Side-chain swaps in a nanobody against bacterial 3-dehydroquinate dehydratase

The target, 3-dehydroquinate dehydratase: MKNILVINGPNLNLLGKREPVLYGSQDFSEVLDELKSDFPDCTISYFQSNNESELINALHAAADSGIEGAVFNPAAFTHTSIALADAVAAIDLPVVEVHISNIYGREDFRQKSYISKYAAGVIAGFGVAGYRLAVSYLVRS

The starting nanobody: QLQLVESGGGLVQAGGSMRLSCAASRNVDNFIVGWHRQAPGKQRELVAKIFLDVPRYADSVKGRFTISRDNTKNTVYLQMNSLKVEDTAVYYCAALDVATGEHYWGQGTQVTVSS

Co-folded model of the target and the binder:
């Protein structure tokens, strides 16, 4: 059995409420319920914060627990946070980076990820299905 | 502010079982909550902790102790089986708020394992 943590960064607590054309209308509790249903032999835990320090602390806590892998959508911190990149680099935990939108089809400043150098991989542009793809990868590892 | 209250300690014979409880005064869902112990003349040591329902154990207690939580009661449990005299200590509940980095400690409960 795998212990997997899903971590969402800023503003993803509003998923399903804002910009449904870009992100869809499904709120994230529904995404989590589907993940748990699709992977019943896994413990799938969830953490969301708008605060950089809380996300760093959650990554550290995950690595210091029995969590075996993380699915991380850093949201806007993808493009700005050396601190979160350093947190991912410092932990002995595979982290799959996820983006709901295709960031490579957006503004130039959204196409760089500080996280990706240290991530186990990047999944972008498949909507919320990207979380299931990331979990599927970690479960088989 | 967070208050942690331990209960369930006492005297037990070697080979026996005991369950400790740690009641939190408020929600600790996003905290690391755990148990430390301090035997006479020794330093306090981690026994077990739980974060987001994922447990971790000290090597000395693996397979004998089980940490669990009931989020509806804000309570964390330590089930101690196959107890040894070496398990005799004061057991402290501790919590770390992941958001702030603040640590909280209970008053401790004595566990005594007699041969």
């Amino acid at each position: 059995m795998k212990n997997i943590l899903v971590i969402n960064g800023p503003n993803l607590n509003l998923l399903g409420k804002r910009e449904p054309v870009l992100y869809g209308s499904q709120d994230f509790s529904e995404v989590l319920d589907e993940l748990k249903s699709d992977f019943p032999d896994c413990t799938i835990s969830y953490f969301q914060s708008n605060n950089e320090s809380e996300l760093i602390n959650a990554l550290h806590a995950a690595a210091d627990s029995g969590i075996e892998g993380a699915v991380f959508n850093p949201a806007a911190f993808t493009h700005t946070s050396i601190a979160l990149a350093d947190a991912v680099a410092a932990i002995d935990l595979p982290v799959v980076e996820v983006h709901i939108s295709n960031i490579y089809g957006r503004e130039d400043f959204r196409q760089k990820s500080y996280i990706s150098k240290y991530a186990a991989g990047v999944i972008a542009g498949f909507g919320v299905a990207g979380y299931r793809l990331a979990v599927s990868y970690l479960v088989r590892s | 502010q967070l208050q942690l209250v331990e209960s369930g300690g006492g005297l037990v014979q070697a080979g026996g079982s005991m369950r400790l409880s740690c009641a939190a005064s408020r929600n600790v869902d996003n905290f690391i909550v755990g148990w430390h112990r301090q035997a006479p003349g020794k330093q306090r040591e981690l026994v077990a902790k739980i974060f987001l329902d994922v447990p971790r154990y000290a090597d000395s207690v693996k397979g004998r102790f089980t940490i669990s939580r009931d989020n509806t009661k804000n309570t964390v449990y330590l089930q101690m089986n196959s107890l040894k005299v070496e398990d005799t200590a004061v057991y402290y509940c501790a919590a770390l708020d992941v958001a702030t980095g603040e640590h909280y400690w209970g008053q401790g409960t004595q566990v005594t394992v007699s041969s």

Residues are numbered sequentially along each chain, not by an antibody scheme. The site on the target combined a helical face (Glu54 to Asp64), the loop after it (Ser65 to Ile67) and neighbouring strands carrying Asn3, Leu5, Ser45 and Phe47.

The nanobody's CDR2 supplied most of the starting interface. Its Phe51, Leu52 and Val54 covered largely nonpolar surface, while its Lys49 and Arg56 formed salt bridges with target Asp64. CDR1 touched target Phe47 and Ala61, and CDR3 reached target Phe47, Glu54 and Asn57.

All structures and effects here were computed by comparing modelled interfaces, and none was measured. Each mutant was judged against the parent sequence, meaning the best design up to that point.

1. The CDR2 swap V54T left computed binding about the same. Threonine is close to valine in shape, and it lay against the same target residues, Asn3, Gly66 and Ile67. Nearby, the backbone hydrogen bond to target Ser45 passed from binder Leu52 to binder Asp53, and Leu52 lost touch with target Leu5. The parent sequence was retained.

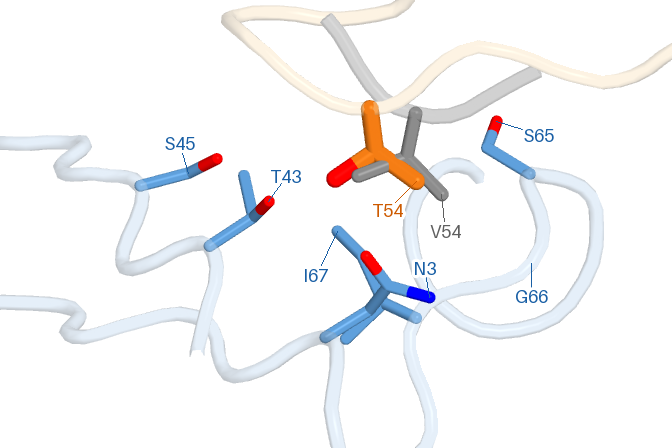
V54T is shown beside target Asn3, Ser45, Gly66 and Ile67, with the old side chain gray, the new one orange and the target residues blue. In every panel, a dashed line is a polar contact in that particular model; the discussion ignores those that don't recur across predictions.

2. With V98N in CDR3, computed binding went down sharply. Valine had rested on target Phe47 and Asn57, its backbone hydrogen-bonded to the latter. The mutant could not be placed reliably on the target and was dropped. A polar amide is probably a poor substitute for a nonpolar side chain next to an aromatic ring.

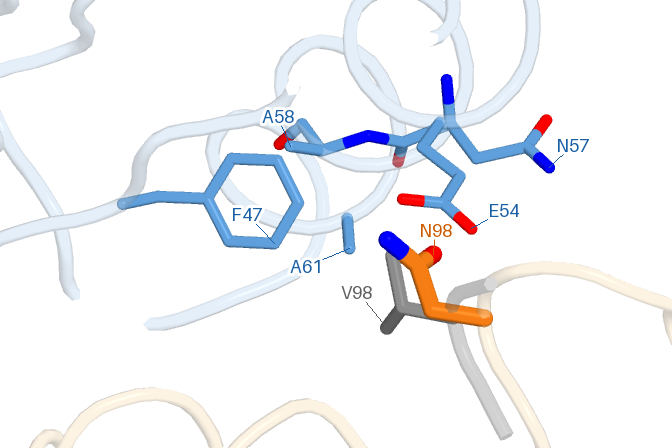
V98N is shown with target Phe47, Glu54, Asn57, Ala58 and Ala61.

3. The CDR1 mutant N30W was predicted to bind worse and was set aside. Tryptophan kept asparagine's contact with target Phe47 and also reached target Leu5. However, binder Lys49 and Leu52 lost their hydrogen bonds to the target, and binder Phe51 came away from target Ala62. The bulky ring may have won its extra contact by disturbing the fit of CDR2.

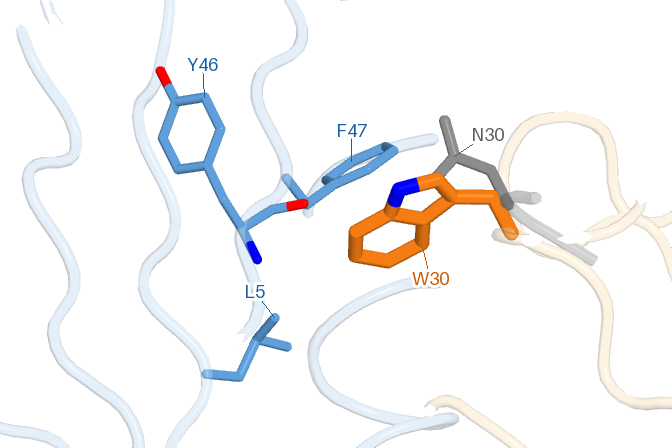
N30W is shown with target Leu5, Tyr46 and Phe47.

4. V54M had a strongly negative predicted effect and was not kept. Where valine had fitted against target Asn3, Gly66 and Ile67, methionine gave no dependable model of the complex. Since threonine had been tolerated, this spot seems to suit a short, branched side chain better than a long, flexible one.

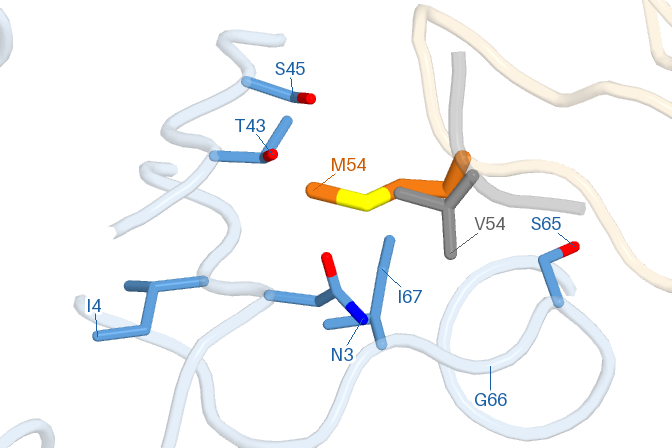
V54M is shown with target Asn3, Thr43, Ser45, Gly66 and Ile67.

5. F51W and R56L were made together in CDR2, and computed binding went up. Like phenylalanine, Trp51 covered target Ala61 and Ala62, but it exchanged target Ile67 for Leu5 and Ala58. Leu56 stayed against target Ser65 while giving up arginine's salt bridge and hydrogen bond to target Asp64. Binder Asn30 and Leu52 also lost some packing. A broad ring plausibly suits the small alanines of the helix, although neither swap can be credited alone. This mutant became the parent sequence.

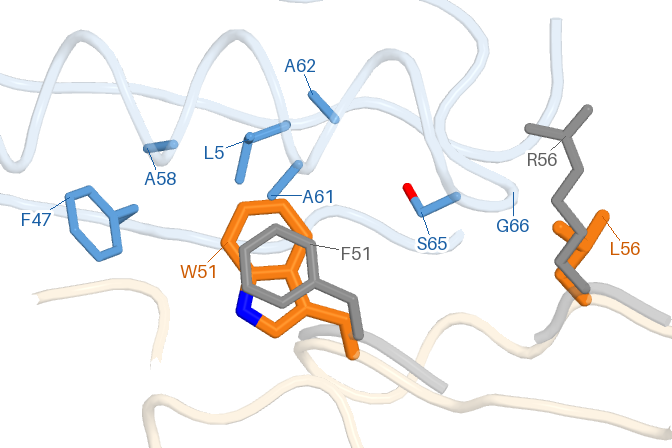
F51W and R56L are shown with target Leu5, Ala58, Ala61, Ala62 and Ser65.

6. The mutant combining K49E and W51M was predicted to bind far worse and was discarded. No trustworthy bound arrangement emerged. Glutamate put a negative charge where lysine had paired with target Asp64, and methionine removed the ring that had covered the helix. Either change could account for the loss.

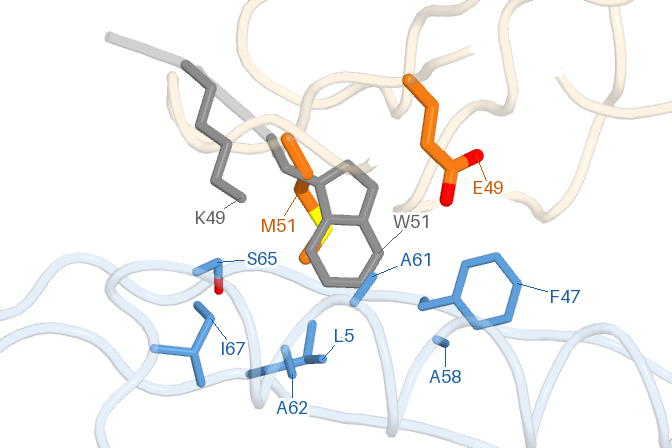
W51M and K49E are shown with target Leu5, Ala58, Ala61, Ala62 and Ser65.

7. For G101L in CDR3, the predicted effect was positive. Glycine had only grazed target Asn57, whereas leucine settled against it, though binder Val98 lost a contact with target Ala58. Even a polar residue offers surface to pack against, and the added side chain probably filled empty space beside it. Leu101 joined the parent sequence.

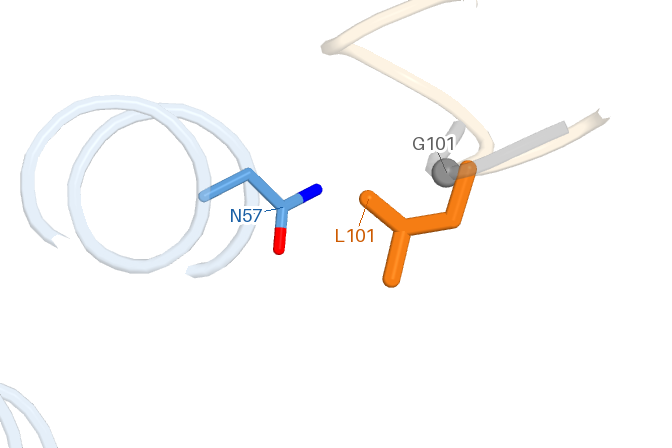
G101L is shown with target Asn57.

8. W51Y made no clear difference to computed binding. Tyrosine held on to target Ala61 and Ala62 and met Ser65 and Ile67 instead of Leu5 and Ala58. Binder Asn30 and Leu52 regained their contacts with target Phe47 and Leu5, respectively. A different aromatic ring could apparently serve about as well, but the parent sequence kept Trp51.

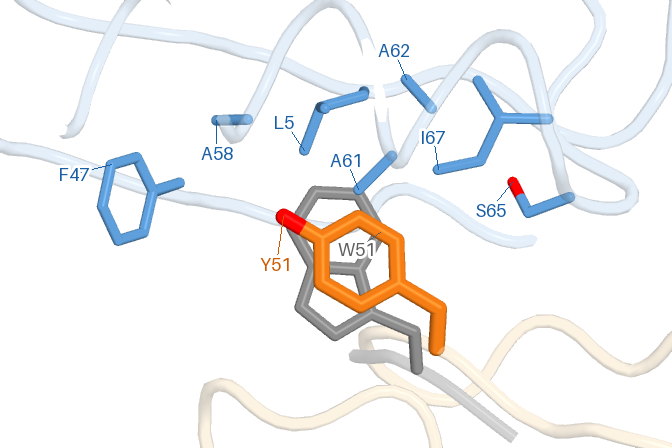
W51Y is shown with target Leu5, Ala58, Ala61, Ala62, Ser65 and Ile67.

9. V54T was tried on the current parent sequence, and computed binding went up. Threonine preserved valine's contacts with target Asn3, Gly66 and Ile67 and added a hydrogen bond to target Ser45. Binder Asp53 formed a salt bridge with target Lys36 and took over the backbone bond to Ser45 from binder Leu52, while binder Trp51 reached target Ser65. The same swap had been neutral in mutant 1, so the intervening changes may have positioned the loop to use the hydroxyl. Thr54 was carried forward.

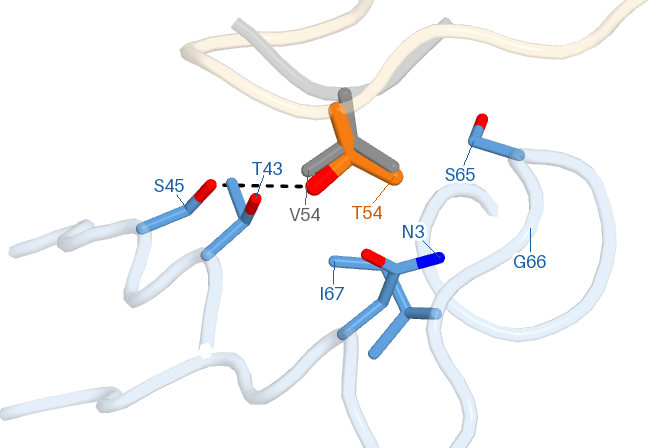
V54T is shown with target Asn3, Thr43, Ser45, Gly66 and Ile67.

10. Pairing K49I with A99P had a large negative predicted effect, and neither swap was kept. Isoleucine scarcely reached target Asp64, losing lysine's salt bridge and its hydrogen bond to that residue's backbone. In CDR3, Pro99 kept alanine's contact with target Glu54 and added packing on target Phe47 and a backbone hydrogen bond to target Asn57. The lost charge pair probably outweighed these gains, though proline was never tested alone.

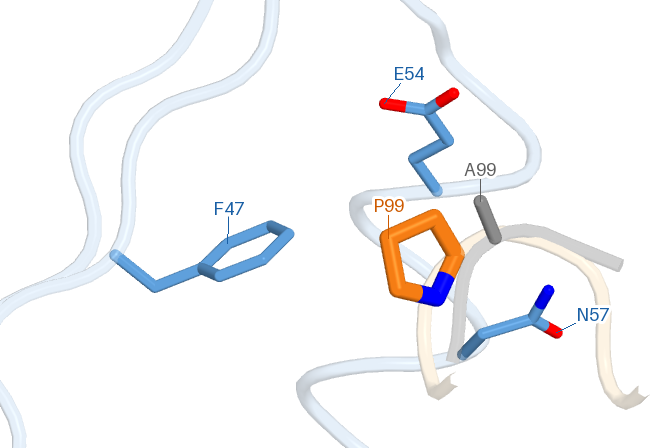
A99P is shown with target Phe47, Glu54 and Asn57.

11. With K49N and D53T, computed binding fell steeply, so the parent sequence stood. Asn49, shorter than lysine and uncharged, made only glancing contact with target Asp64. Thr53 still hydrogen-bonded to target Ser45 but could not replace aspartate's salt bridge to target Lys36. Each swap removed a charge pair, and their shares of the loss could not be separated.

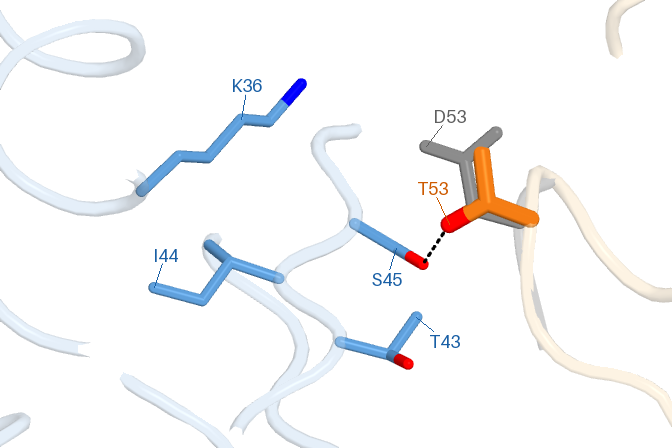
D53T is shown with target Lys36, Thr43, Ile44 and Ser45.

12. The L56K mutant was predicted to bind worse and was not adopted. Lysine lay against target Ser65 as leucine had, and even added a hydrogen bond to the backbone of target Asp64. The contacts therefore do not explain the result. One possibility is the cost of partly burying a charge without a salt bridge.

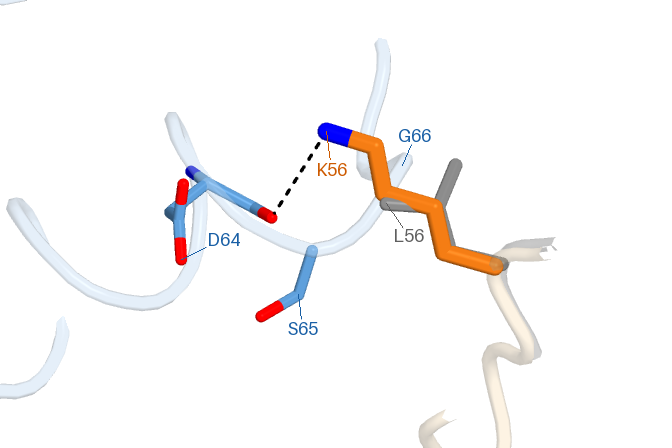
L56K is shown with target Asp64, Ser65 and Gly66.

13. L101N sent computed binding down, and leucine stayed. Asparagine hardly met target Asn57, much like the original glycine. Taken with mutant 7, this suggests that the position benefited from leucine's nonpolar bulk, and that setting one amide near another does not ensure a hydrogen bond.

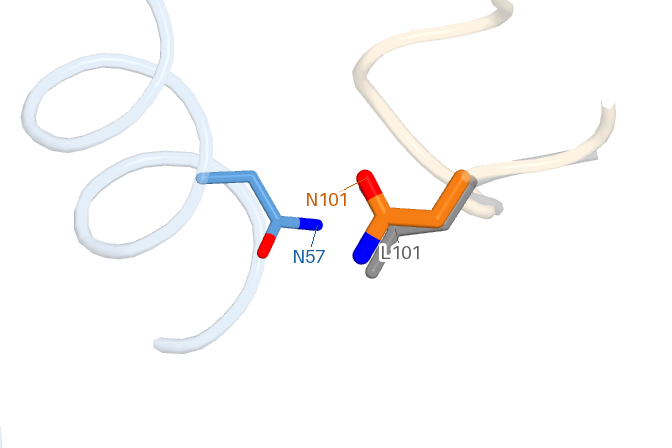
L101N is shown with target Asn57.

14. The predicted effect of W51L was strongly negative, and the swap was rejected. Tryptophan had spanned target Leu5, Ala58, Ala61, Ala62 and Ser65, whereas the leucine mutant found no convincing placement. Phenylalanine, tryptophan and tyrosine had all supported the interface, so a wide, flat ring seems to matter beyond hydrophobicity alone.

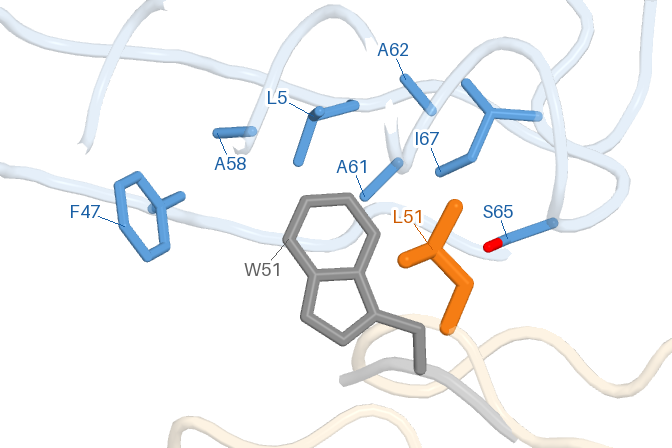
W51L, laid onto the parent's pose, is shown with target Leu5, Ala58, Ala61, Ala62 and Ser65.

15. The K49A mutant was predicted to bind much worse and was dropped. Alanine made no lasting contact with the target, so the salt bridge and hydrogen bond to target Asp64 disappeared, and binder Trp51 slipped off target Ser65. This swap isolated position 49, suggesting that losing lysine could by itself explain mutants 6, 10 and 11.

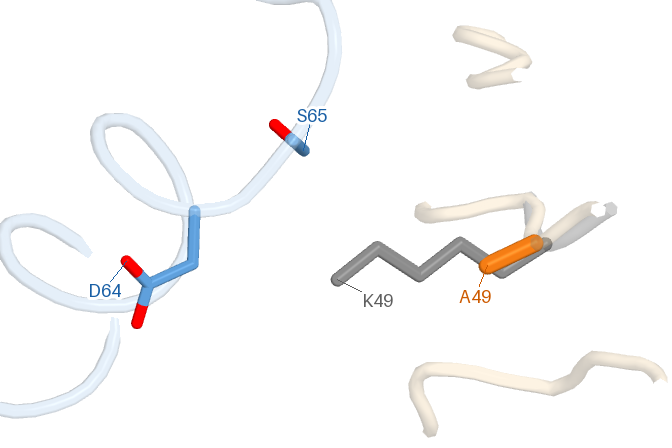
K49A is shown with target Asp64 and Ser65.

16. After L56T, computed binding went down, and the parent sequence was kept. Threonine replaced leucine's packing on target Ser65 with a hydrogen bond to that residue's backbone, and binder Asp53 lost its salt bridge to target Lys36. As with lysine, a new hydrogen bond apparently did not make up for removing the nonpolar side chain.

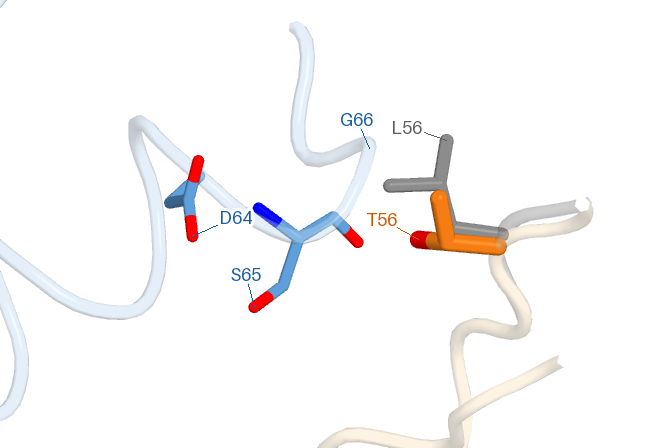
L56T is shown with target Asp64, Ser65 and Gly66.

The best design overall was mutant 9, which carried F51W, V54T, R56L and G101L and was predicted to bind far better than the starting nanobody.

Its sequence: QLQLVESGGGLVQAGGSMRLSCAASRNVDNFIVGWHRQAPGKQRELVAKIWLDTPLYADSVKGRFTISRDNTKNTVYLQMNSLKVEDTAVYYCAALDVATLEHYWGQGTQVTVSS

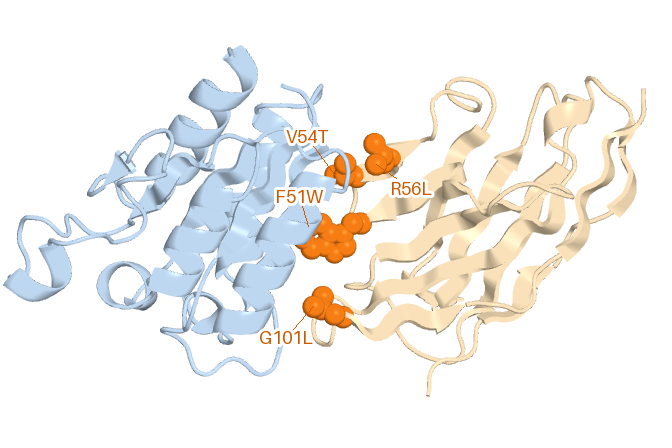
The whole final complex is shown with the target pale blue, the binder pale orange and the side chains that differ from the start as orange spheres.

Against this target, the predictions favor a binder anchored by CDR2, with Lys49 pairing with target Asp64 and an aromatic ring at position 51, tryptophan or tyrosine, lying over target Ala61 and Ala62. Around that core they favor a compact Thr54 bonded to target Ser45 and a nonpolar Leu56 against target Ser65. Binder Asp53 adds a modelled salt bridge to target Lys36, though its contribution was never isolated. In CDR3, they favor the nonpolar Val98 and Leu101 beside target Asn57.

The predictions argue against replacing binder Lys49, removing the ring at position 51, or adding bulk with tryptophan at 30 or methionine at 54. They also disfavor polar replacements for binder Leu56, Val98 and Leu101, even where the model shows a new hydrogen bond.